Student: What is the target, and where does the binder sit on it?

Tutor: It is a GerMN domain-containing protein from Pseudonocardiaceae, possibly just one domain of it. The binder, a helical minibinder of 88 residues, lies across several strands and a neighbouring helix. Everything here, structures and effects alike, is predicted rather than measured.

Student: This is the target sequence: MRRLVVAVVLLVTGCGVRPTDPIAGSPATGALVFLVRNDAVEPVLRATRHQTDPSAALRLLAEGPSEVEQANGYRSEVPREAEPMTIEDTTVTLPIDVTTLSTVAMTQIACTAAAPGPVTLRGGGHTRGPVGCPG

And this is the starting binder: SRRERLVRIILRQSKLIIQELPDGEDKEESEKFLQKLKQILKKLKKAKSKKAEQEVQQLFQETIQEQKEKIREIAQQIQKFFIRVLQQ

This is the structural model for those sequences.
Amino acid sequence: MRRLVVAVVLLVTGCGVRPTDPIAGSPATGALVFLVRNDAVEPVLRATRHQTDPSAALRLLAEGPSEVEQANGYRSEVPREAEPMTIEDTTVTLPIDVTTLSTVAMTQIACTAAAPGPVTLRGGGHTRGPVGCPG
Amino acid sequence: SRRERLVRIILRQSKLIIQELPDGEDKEESEKFLQKLKQILKKLKKAKSKKAEQEVQQLFQETIQEQKEKIREIAQQIQKFFIRVLQQ
């Protein structure tokens, strides 16, 4: 508690913005993006300037791994053509035919969407799912 | 087990964050913090209750406060990932 008080004082003296940390990637503003490493779906953290909603996280997923992430064995089975992805409730809409998605890609999307339950994927006149994020 | 998987994910992401730092004092100090983090994650692996997990999170926060100011942002970024992964 005493050590936290010192940290709070430093934040107060250095900041004139809203109660949350402004630019340095506050805890609430990072996005989890689920990529593939060693054939397993794993989260990576993407720093964001704003509170991330599921659609923003899905956009980051479709952008794929960074150069450093690729060098460390991360890949994605979600095609770049999946962008833009939008989500309403538990339905993710894609601009591509969802029957072309691998089961791994579907898992990446479901985990990254962080929906309150399994998601349904719609695109190209087809529907797949429901698909959840395995624990 | 689930906890063992989470520990590996947290440790791997922590190493990646530190690897991206430019060579210098901040990276060297962050690597020392990583060794302390490994001990914290050993405690997480053994935690059998939500109360025990909260105690590990509290230890993490105390450990961050012991770090040089230069690396506190890095340690806080790793803590945020730790918390987010535990909530998954």

Which parts face each other?

Tutor: The binder's first helix meets target R37, the strand from E42 onward, and the patch formed by V68, N72 and Y74. Its fourth helix meets target G30, L32 and L45. Each step is made on the running best and compared with it.

Student: What does E73L do, in the fourth helix?

Tutor: It is predicted to be neutral. The glutamate has no steady contact with the target, and the leucine, in a shifted pose, only grazes target R2 and V5. The starting design remains the running best.

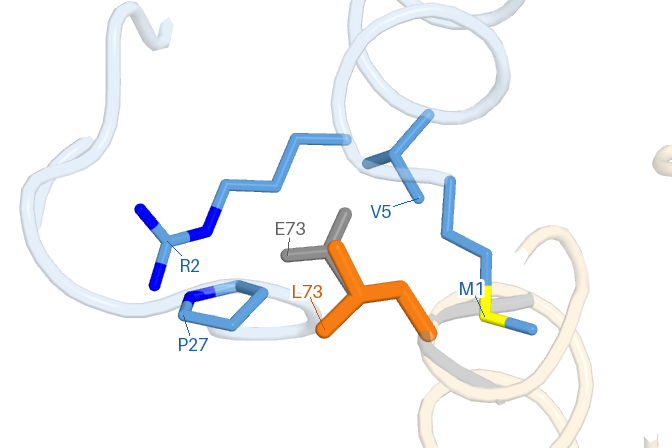
E73L near target R2, V5 and P27; in close-ups the old side chain is gray, the new one orange and target residues blue. The close-ups each come from a single predicted structure, whose polar contacts are dashed; some don't hold up in repeat predictions, and the text doesn't count them.

Student: And E73S?

Tutor: Predicted binding is much weaker, and the binder can no longer be placed with confidence. The contacts don't explain this, since glutamate has no steady partner to lose. Serine favors helices less than glutamate or leucine does, which may matter.

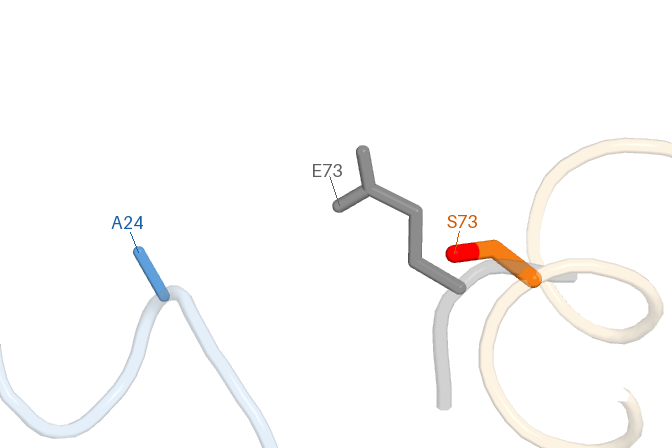
E73S, shown with target A24.

Student: How about E20F, in the first helix?

Tutor: The modelled interaction gets weaker. Glutamate rests against target V68, and so does phenylalanine, but the pose moves. A ring looks like a natural partner for valine, yet it gains no new neighbours and may be awkward to fit.

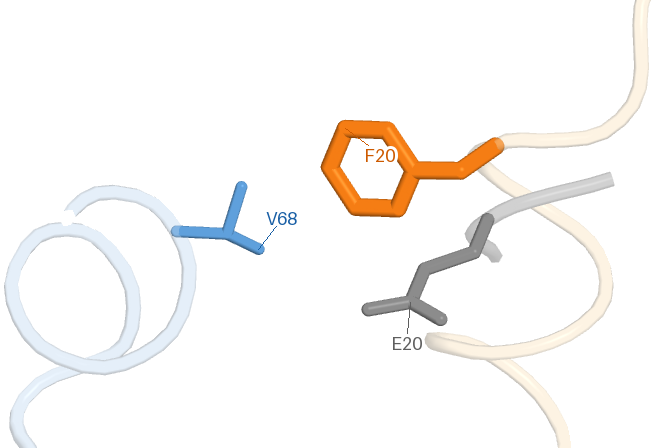
E20F beside target V68.

Student: What happens with E20W?

Tutor: The predicted effect is strongly negative. Where glutamate touches target V68, tryptophan yields no reliable arrangement of the complex. Taken with phenylalanine, this suggests that the spot tolerates aromatic bulk poorly, so E20 stays.

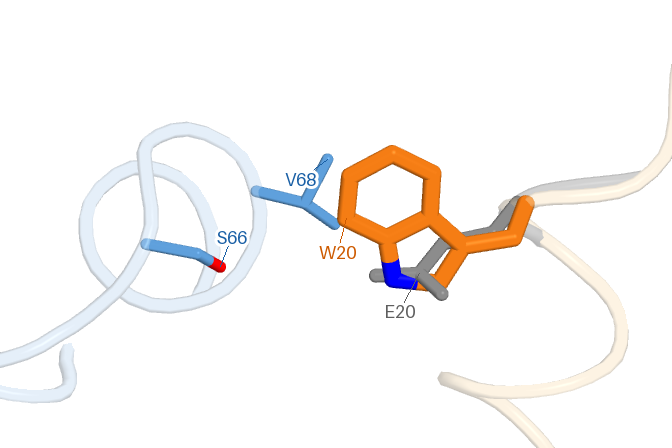
E20W laid onto the earlier pose, with target S66 and V68.

Student: What about I9T, in the same helix?

Tutor: It is predicted to be harmful. Isoleucine packs against target E42 and P43, while with threonine the binder's position becomes uncertain. Threonine is smaller and more polar, so it probably covers the proline ring and the glutamate's carbon chain less well.

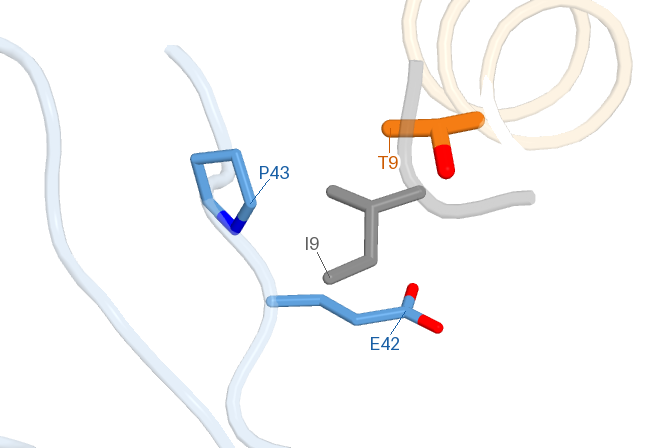
I9T with target E42 and P43.

Student: How does L16M fare?

Tutor: Predicted binding is stronger. Leucine touches target N72 and Y74; methionine keeps both and, as the pose adjusts, also reaches V68 and E69. Its longer, unbranched side chain can plausibly bend along the target helix while staying against the tyrosine. This becomes the running best.

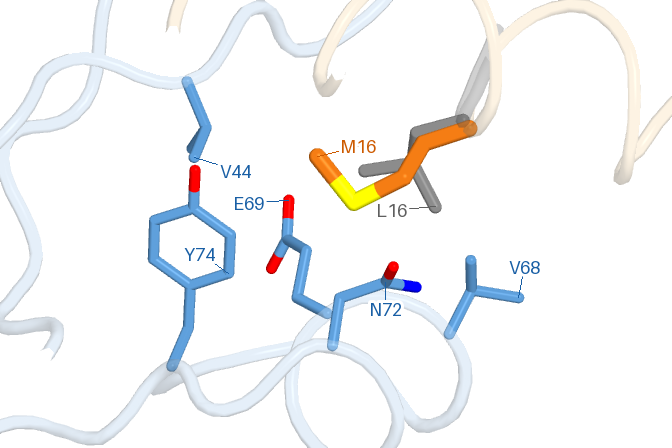
L16M among target V68, E69, N72 and Y74, with the old binder laid onto the new pose.

Student: What comes of R12H/E20T/Q57A?

Tutor: The modelled interaction gets much weaker, with no dependable pose. Binder R12 forms a salt bridge with target E42 and lies against R37 and Y74, and histidine is shorter and mostly uncharged. Binder E20 touches target V68, whereas Q57, in the third helix, has no lasting contact. Losing the arginine is a possible cause, but the substitutions can't be separated.

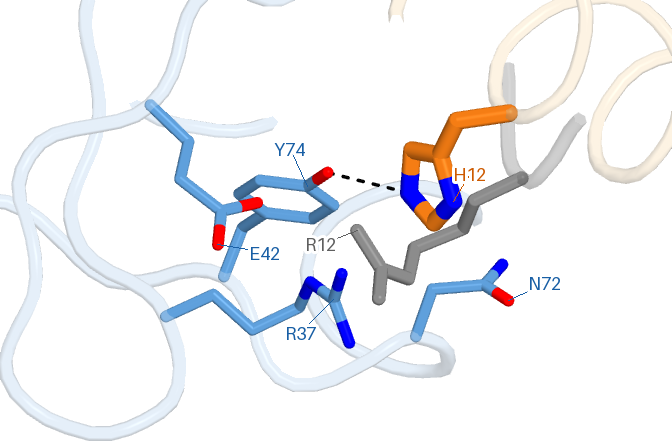
R12H with target R37, E42, N72 and Y74.

Student: And I71F, in the fourth helix?

Tutor: That is predicted to be deleterious. Neither side chain makes steady contact with the target, so contacts offer no explanation. The pose does change, perhaps because the larger ring disturbs packing among the binder's own helices.

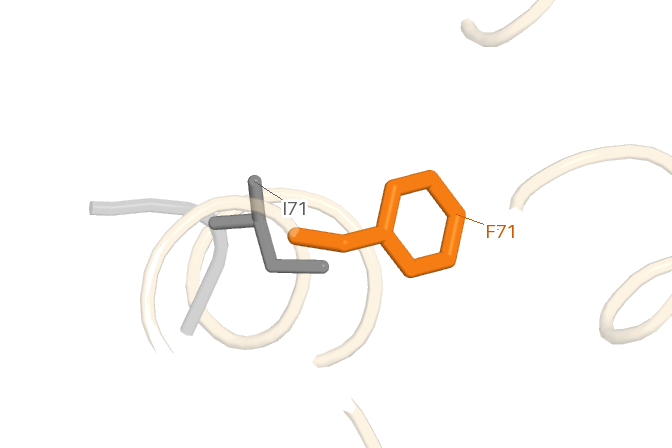
I71F, with no target residue close enough to be drawn.

Student: What does Q13L do, in the first helix?

Tutor: Predicted binding is far weaker, and no convincing pose remains. In the running best, glutamine packs on target V44 and L45 and hydrogen-bonds to the backbone of L45. Those hydrophobic neighbours might seem to invite leucine, but its side chain cannot make that bond, and could leave a backbone polar group without a partner.

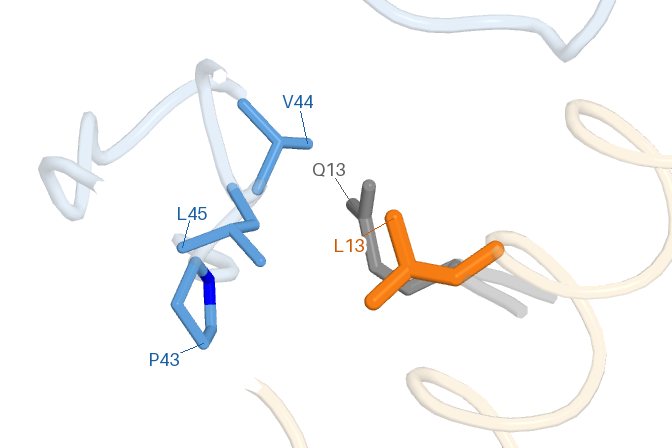
Q13L laid onto the earlier pose, with target P43, V44 and L45.

Student: How does I9V/M16W/F81Y turn out?

Tutor: The predicted effect is negative, and large; the complex has no trustworthy pose. Valine shortens the side chain lying on target E42 and P43. Tryptophan puts a rigid ring system where methionine follows the target helix. Tyrosine adds a hydroxyl to binder F81, which sits on hydrophobic target L32, P43, V44 and L45. Any of these could be responsible.

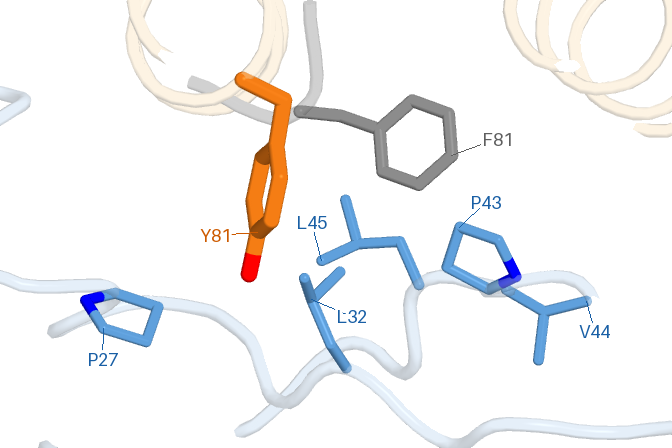
F81Y laid onto the earlier pose, with target L32, P43, V44 and L45.

Student: What about Q13R/Q77W/Q79A?

Tutor: Together they are predicted to be very harmful, leaving the binder's placement unresolved. Binder Q13 and Q77 both touch target L45, while Q79 has no steady partner. Arginine and tryptophan might crowd that leucine and disrupt the hydrogen bond to its backbone, though neither can be blamed individually.

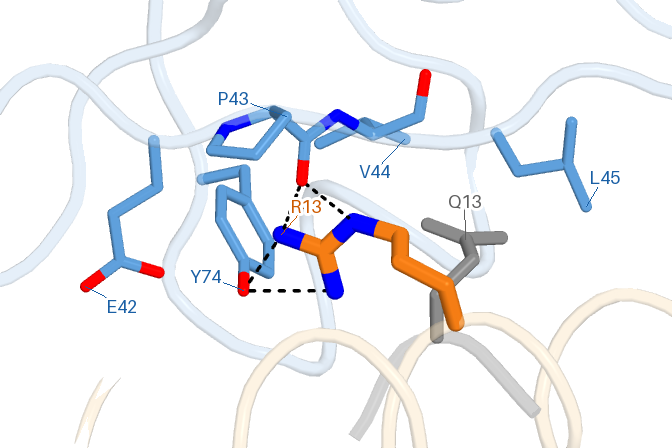
Q13R with target E42, P43, V44, L45 and Y74.

Student: And E20G/Q65K/I83F?

Tutor: The modelled interaction gets weaker. The pose shifts, and glycine gives up the glutamate's contact with target V68; it also tends to loosen helices. Binder positions 65 and 83, in the third and fourth helices, make no steady target contact before or after, but indirect effects from them remain possible.

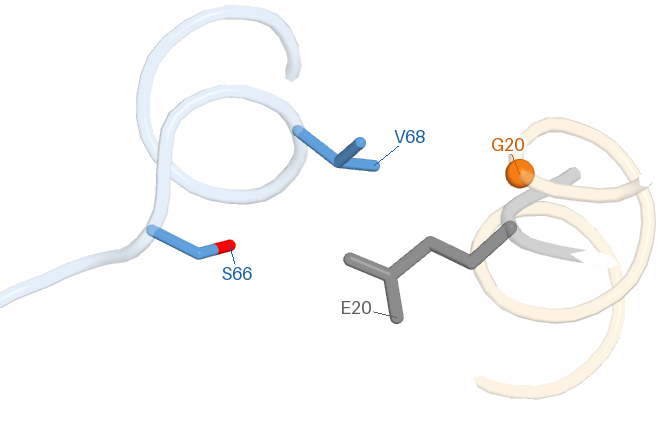
E20G near target S66 and V68.

Student: What is the outcome of R12W?

Tutor: It is predicted to be strongly deleterious, and the model settles on no clear pose. Arginine threads past target R37, despite their like charges, and pairs with E42. Tryptophan cannot form that salt bridge, and its broad ring may also fit badly between target R37 and Y74. This step cannot distinguish charge from shape.

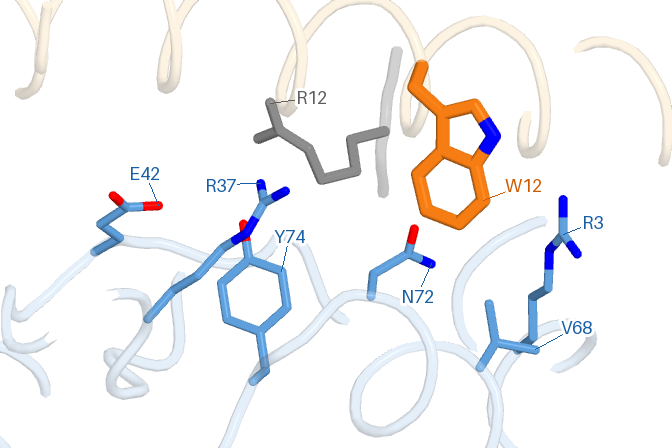
R12W with target R37, E42, N72 and Y74.

Student: How about R12E/Q77K/F81L?

Tutor: Predicted binding is much weaker, again without a credible pose. Glutamate could suit target R37, but it replaces the salt bridge to E42 with a potential repulsion. Lysine brings a charge beside target L45, and leucine offers the hydrophobic strand surface less area than phenylalanine. Their separate shares are unknown.

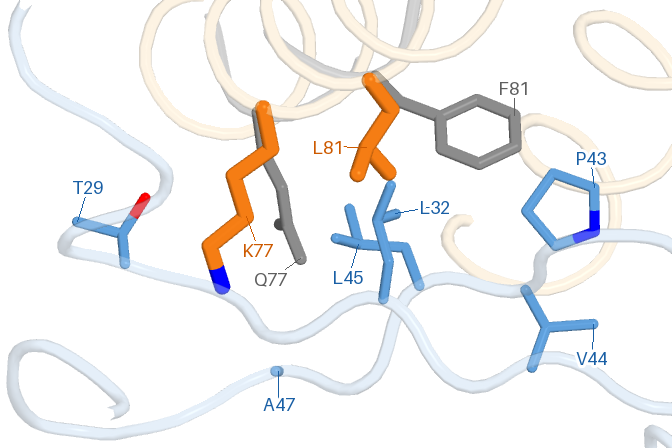
F81L and Q77K laid onto the earlier pose, with target T29, L32, V44, L45 and A47.

Student: What happens with Q65A/F81I/V85K?

Tutor: The predicted effect is heavily negative. In the shifted pose, isoleucine keeps target L32 and L45 but loses the phenylalanine's contacts with P43 and V44. Binder position 85 goes from brushing target P43 to brushing G135, and position 65 still has no steady contact. Binder Q13 gains a hydrogen bond to target Y74, evidently not enough to compensate. Reduced hydrophobic coverage is a reasonable guess, but F81I is not isolated.

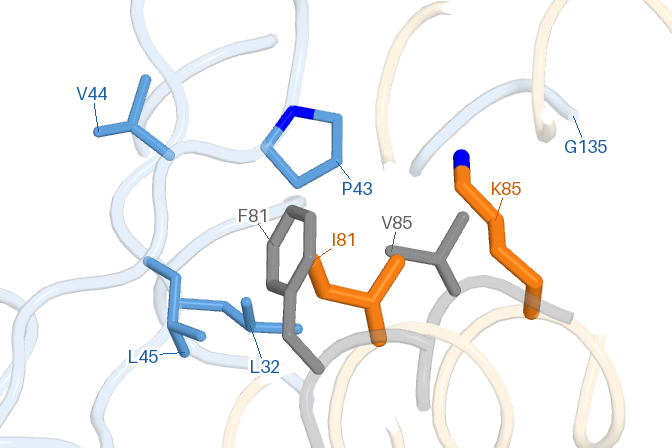
F81I and V85K with target L32, P43, V44, L45 and G135.

Student: And R12L?

Tutor: It is predicted to be harmless, with about the same outcome as the running best, which stays unchanged. Leucine loses the salt bridge but packs on target R37, N72 and Y74. As the pose shifts, binder R8 takes over the pairing with target E42, itself coming close to R37, and binder Q19 hydrogen-bonds to target N72. So arginine is not essential here. Tryptophan's problem may be mostly shape, with the smaller leucine allowing a compensating arrangement.

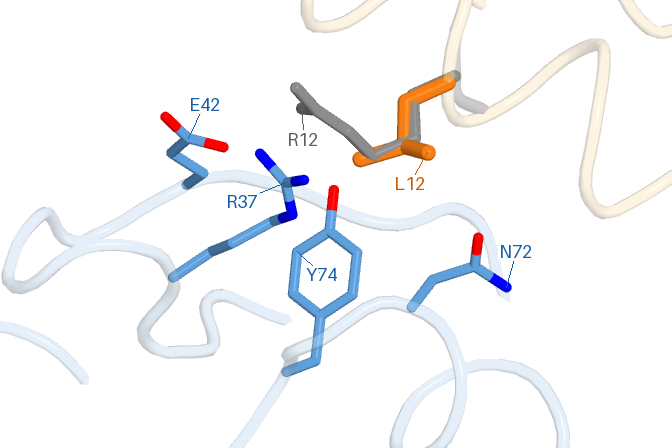
R12L with target R37, E42, N72 and Y74.

Student: What does Q13N/I40V/Q77L do?

Tutor: The modelled interaction gets stronger, making this the running best. Asparagine loses the contact with target V44 but still packs on L45 and hydrogen-bonds to its backbone. Leucine at binder position 77 extends the glutamine's contact with target L45 to T29 and A47. Position 40, in the second helix, has no steady target contact either way. The pose shifts, bringing binder I17 onto target L45 and Q19 onto V68. Keeping the polar bond while adding hydrophobic packing may explain the gain, but no single substitution can take the credit.

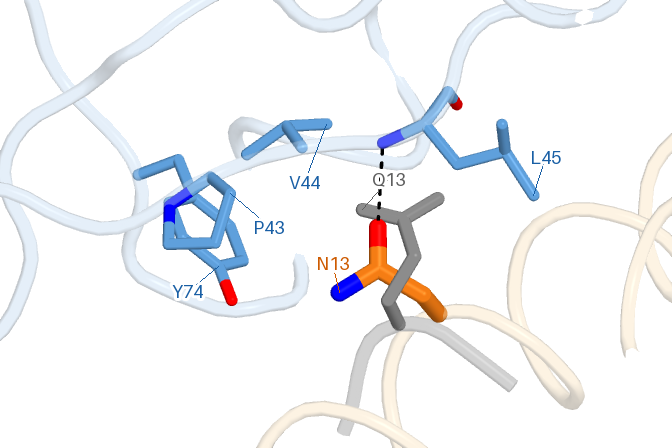
Q13N with target P43, V44, L45 and Y74.

Student: Which design is best overall?

Tutor: The one carrying Q13N/L16M/I40V/Q77L. Its predicted binding is far stronger than that of the starting design, and its interface is modelled with confidence.

Its sequence is: SRRERLVRIILRNSKMIIQELPDGEDKEESEKFLQKLKQVLKKLKKAKSKKAEQEVQQLFQETIQEQKEKIREIAQLIQKFFIRVLQQ

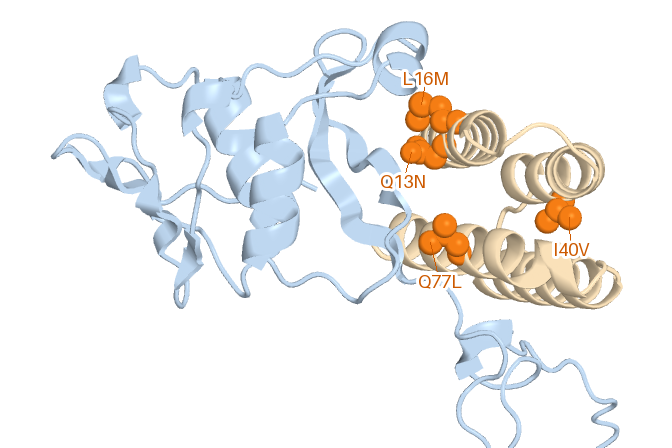
The whole final complex, with the target pale blue, the binder pale orange and the side chains that differ from the start as orange spheres.

Student: So what does this target want from a binder?

Tutor: In the first helix, the predictions favor hydrophobic isoleucine at 9 against target E42 and P43, and flexible methionine at 16 across V68, E69, N72 and Y74. Position 13 appears to need an amide that hydrogen-bonds to the backbone of target L45. At 12, arginine pairs with target E42 and, in the final model, hydrogen-bonds to Y74; leucine does about as well when binder R8 takes over the salt bridge.

In the fourth helix, the best design covers target T29, L32, L45 and A47 with L77 and F81, although the evidence for both comes from combined substitutions. Binder R84 and R5 hydrogen-bond to the backbones of target G30 and V41 respectively, but neither is varied.

The predictions argue against tryptophan at binder position 12, aromatic rings at 20, threonine at 9 and leucine at 13. They also disfavor serine at 73 and phenylalanine at 71, even though the residues these replace have no steady target contact. Overall, they favor close hydrophobic packing without excess bulk, together with a polar partner for the backbone of target L45.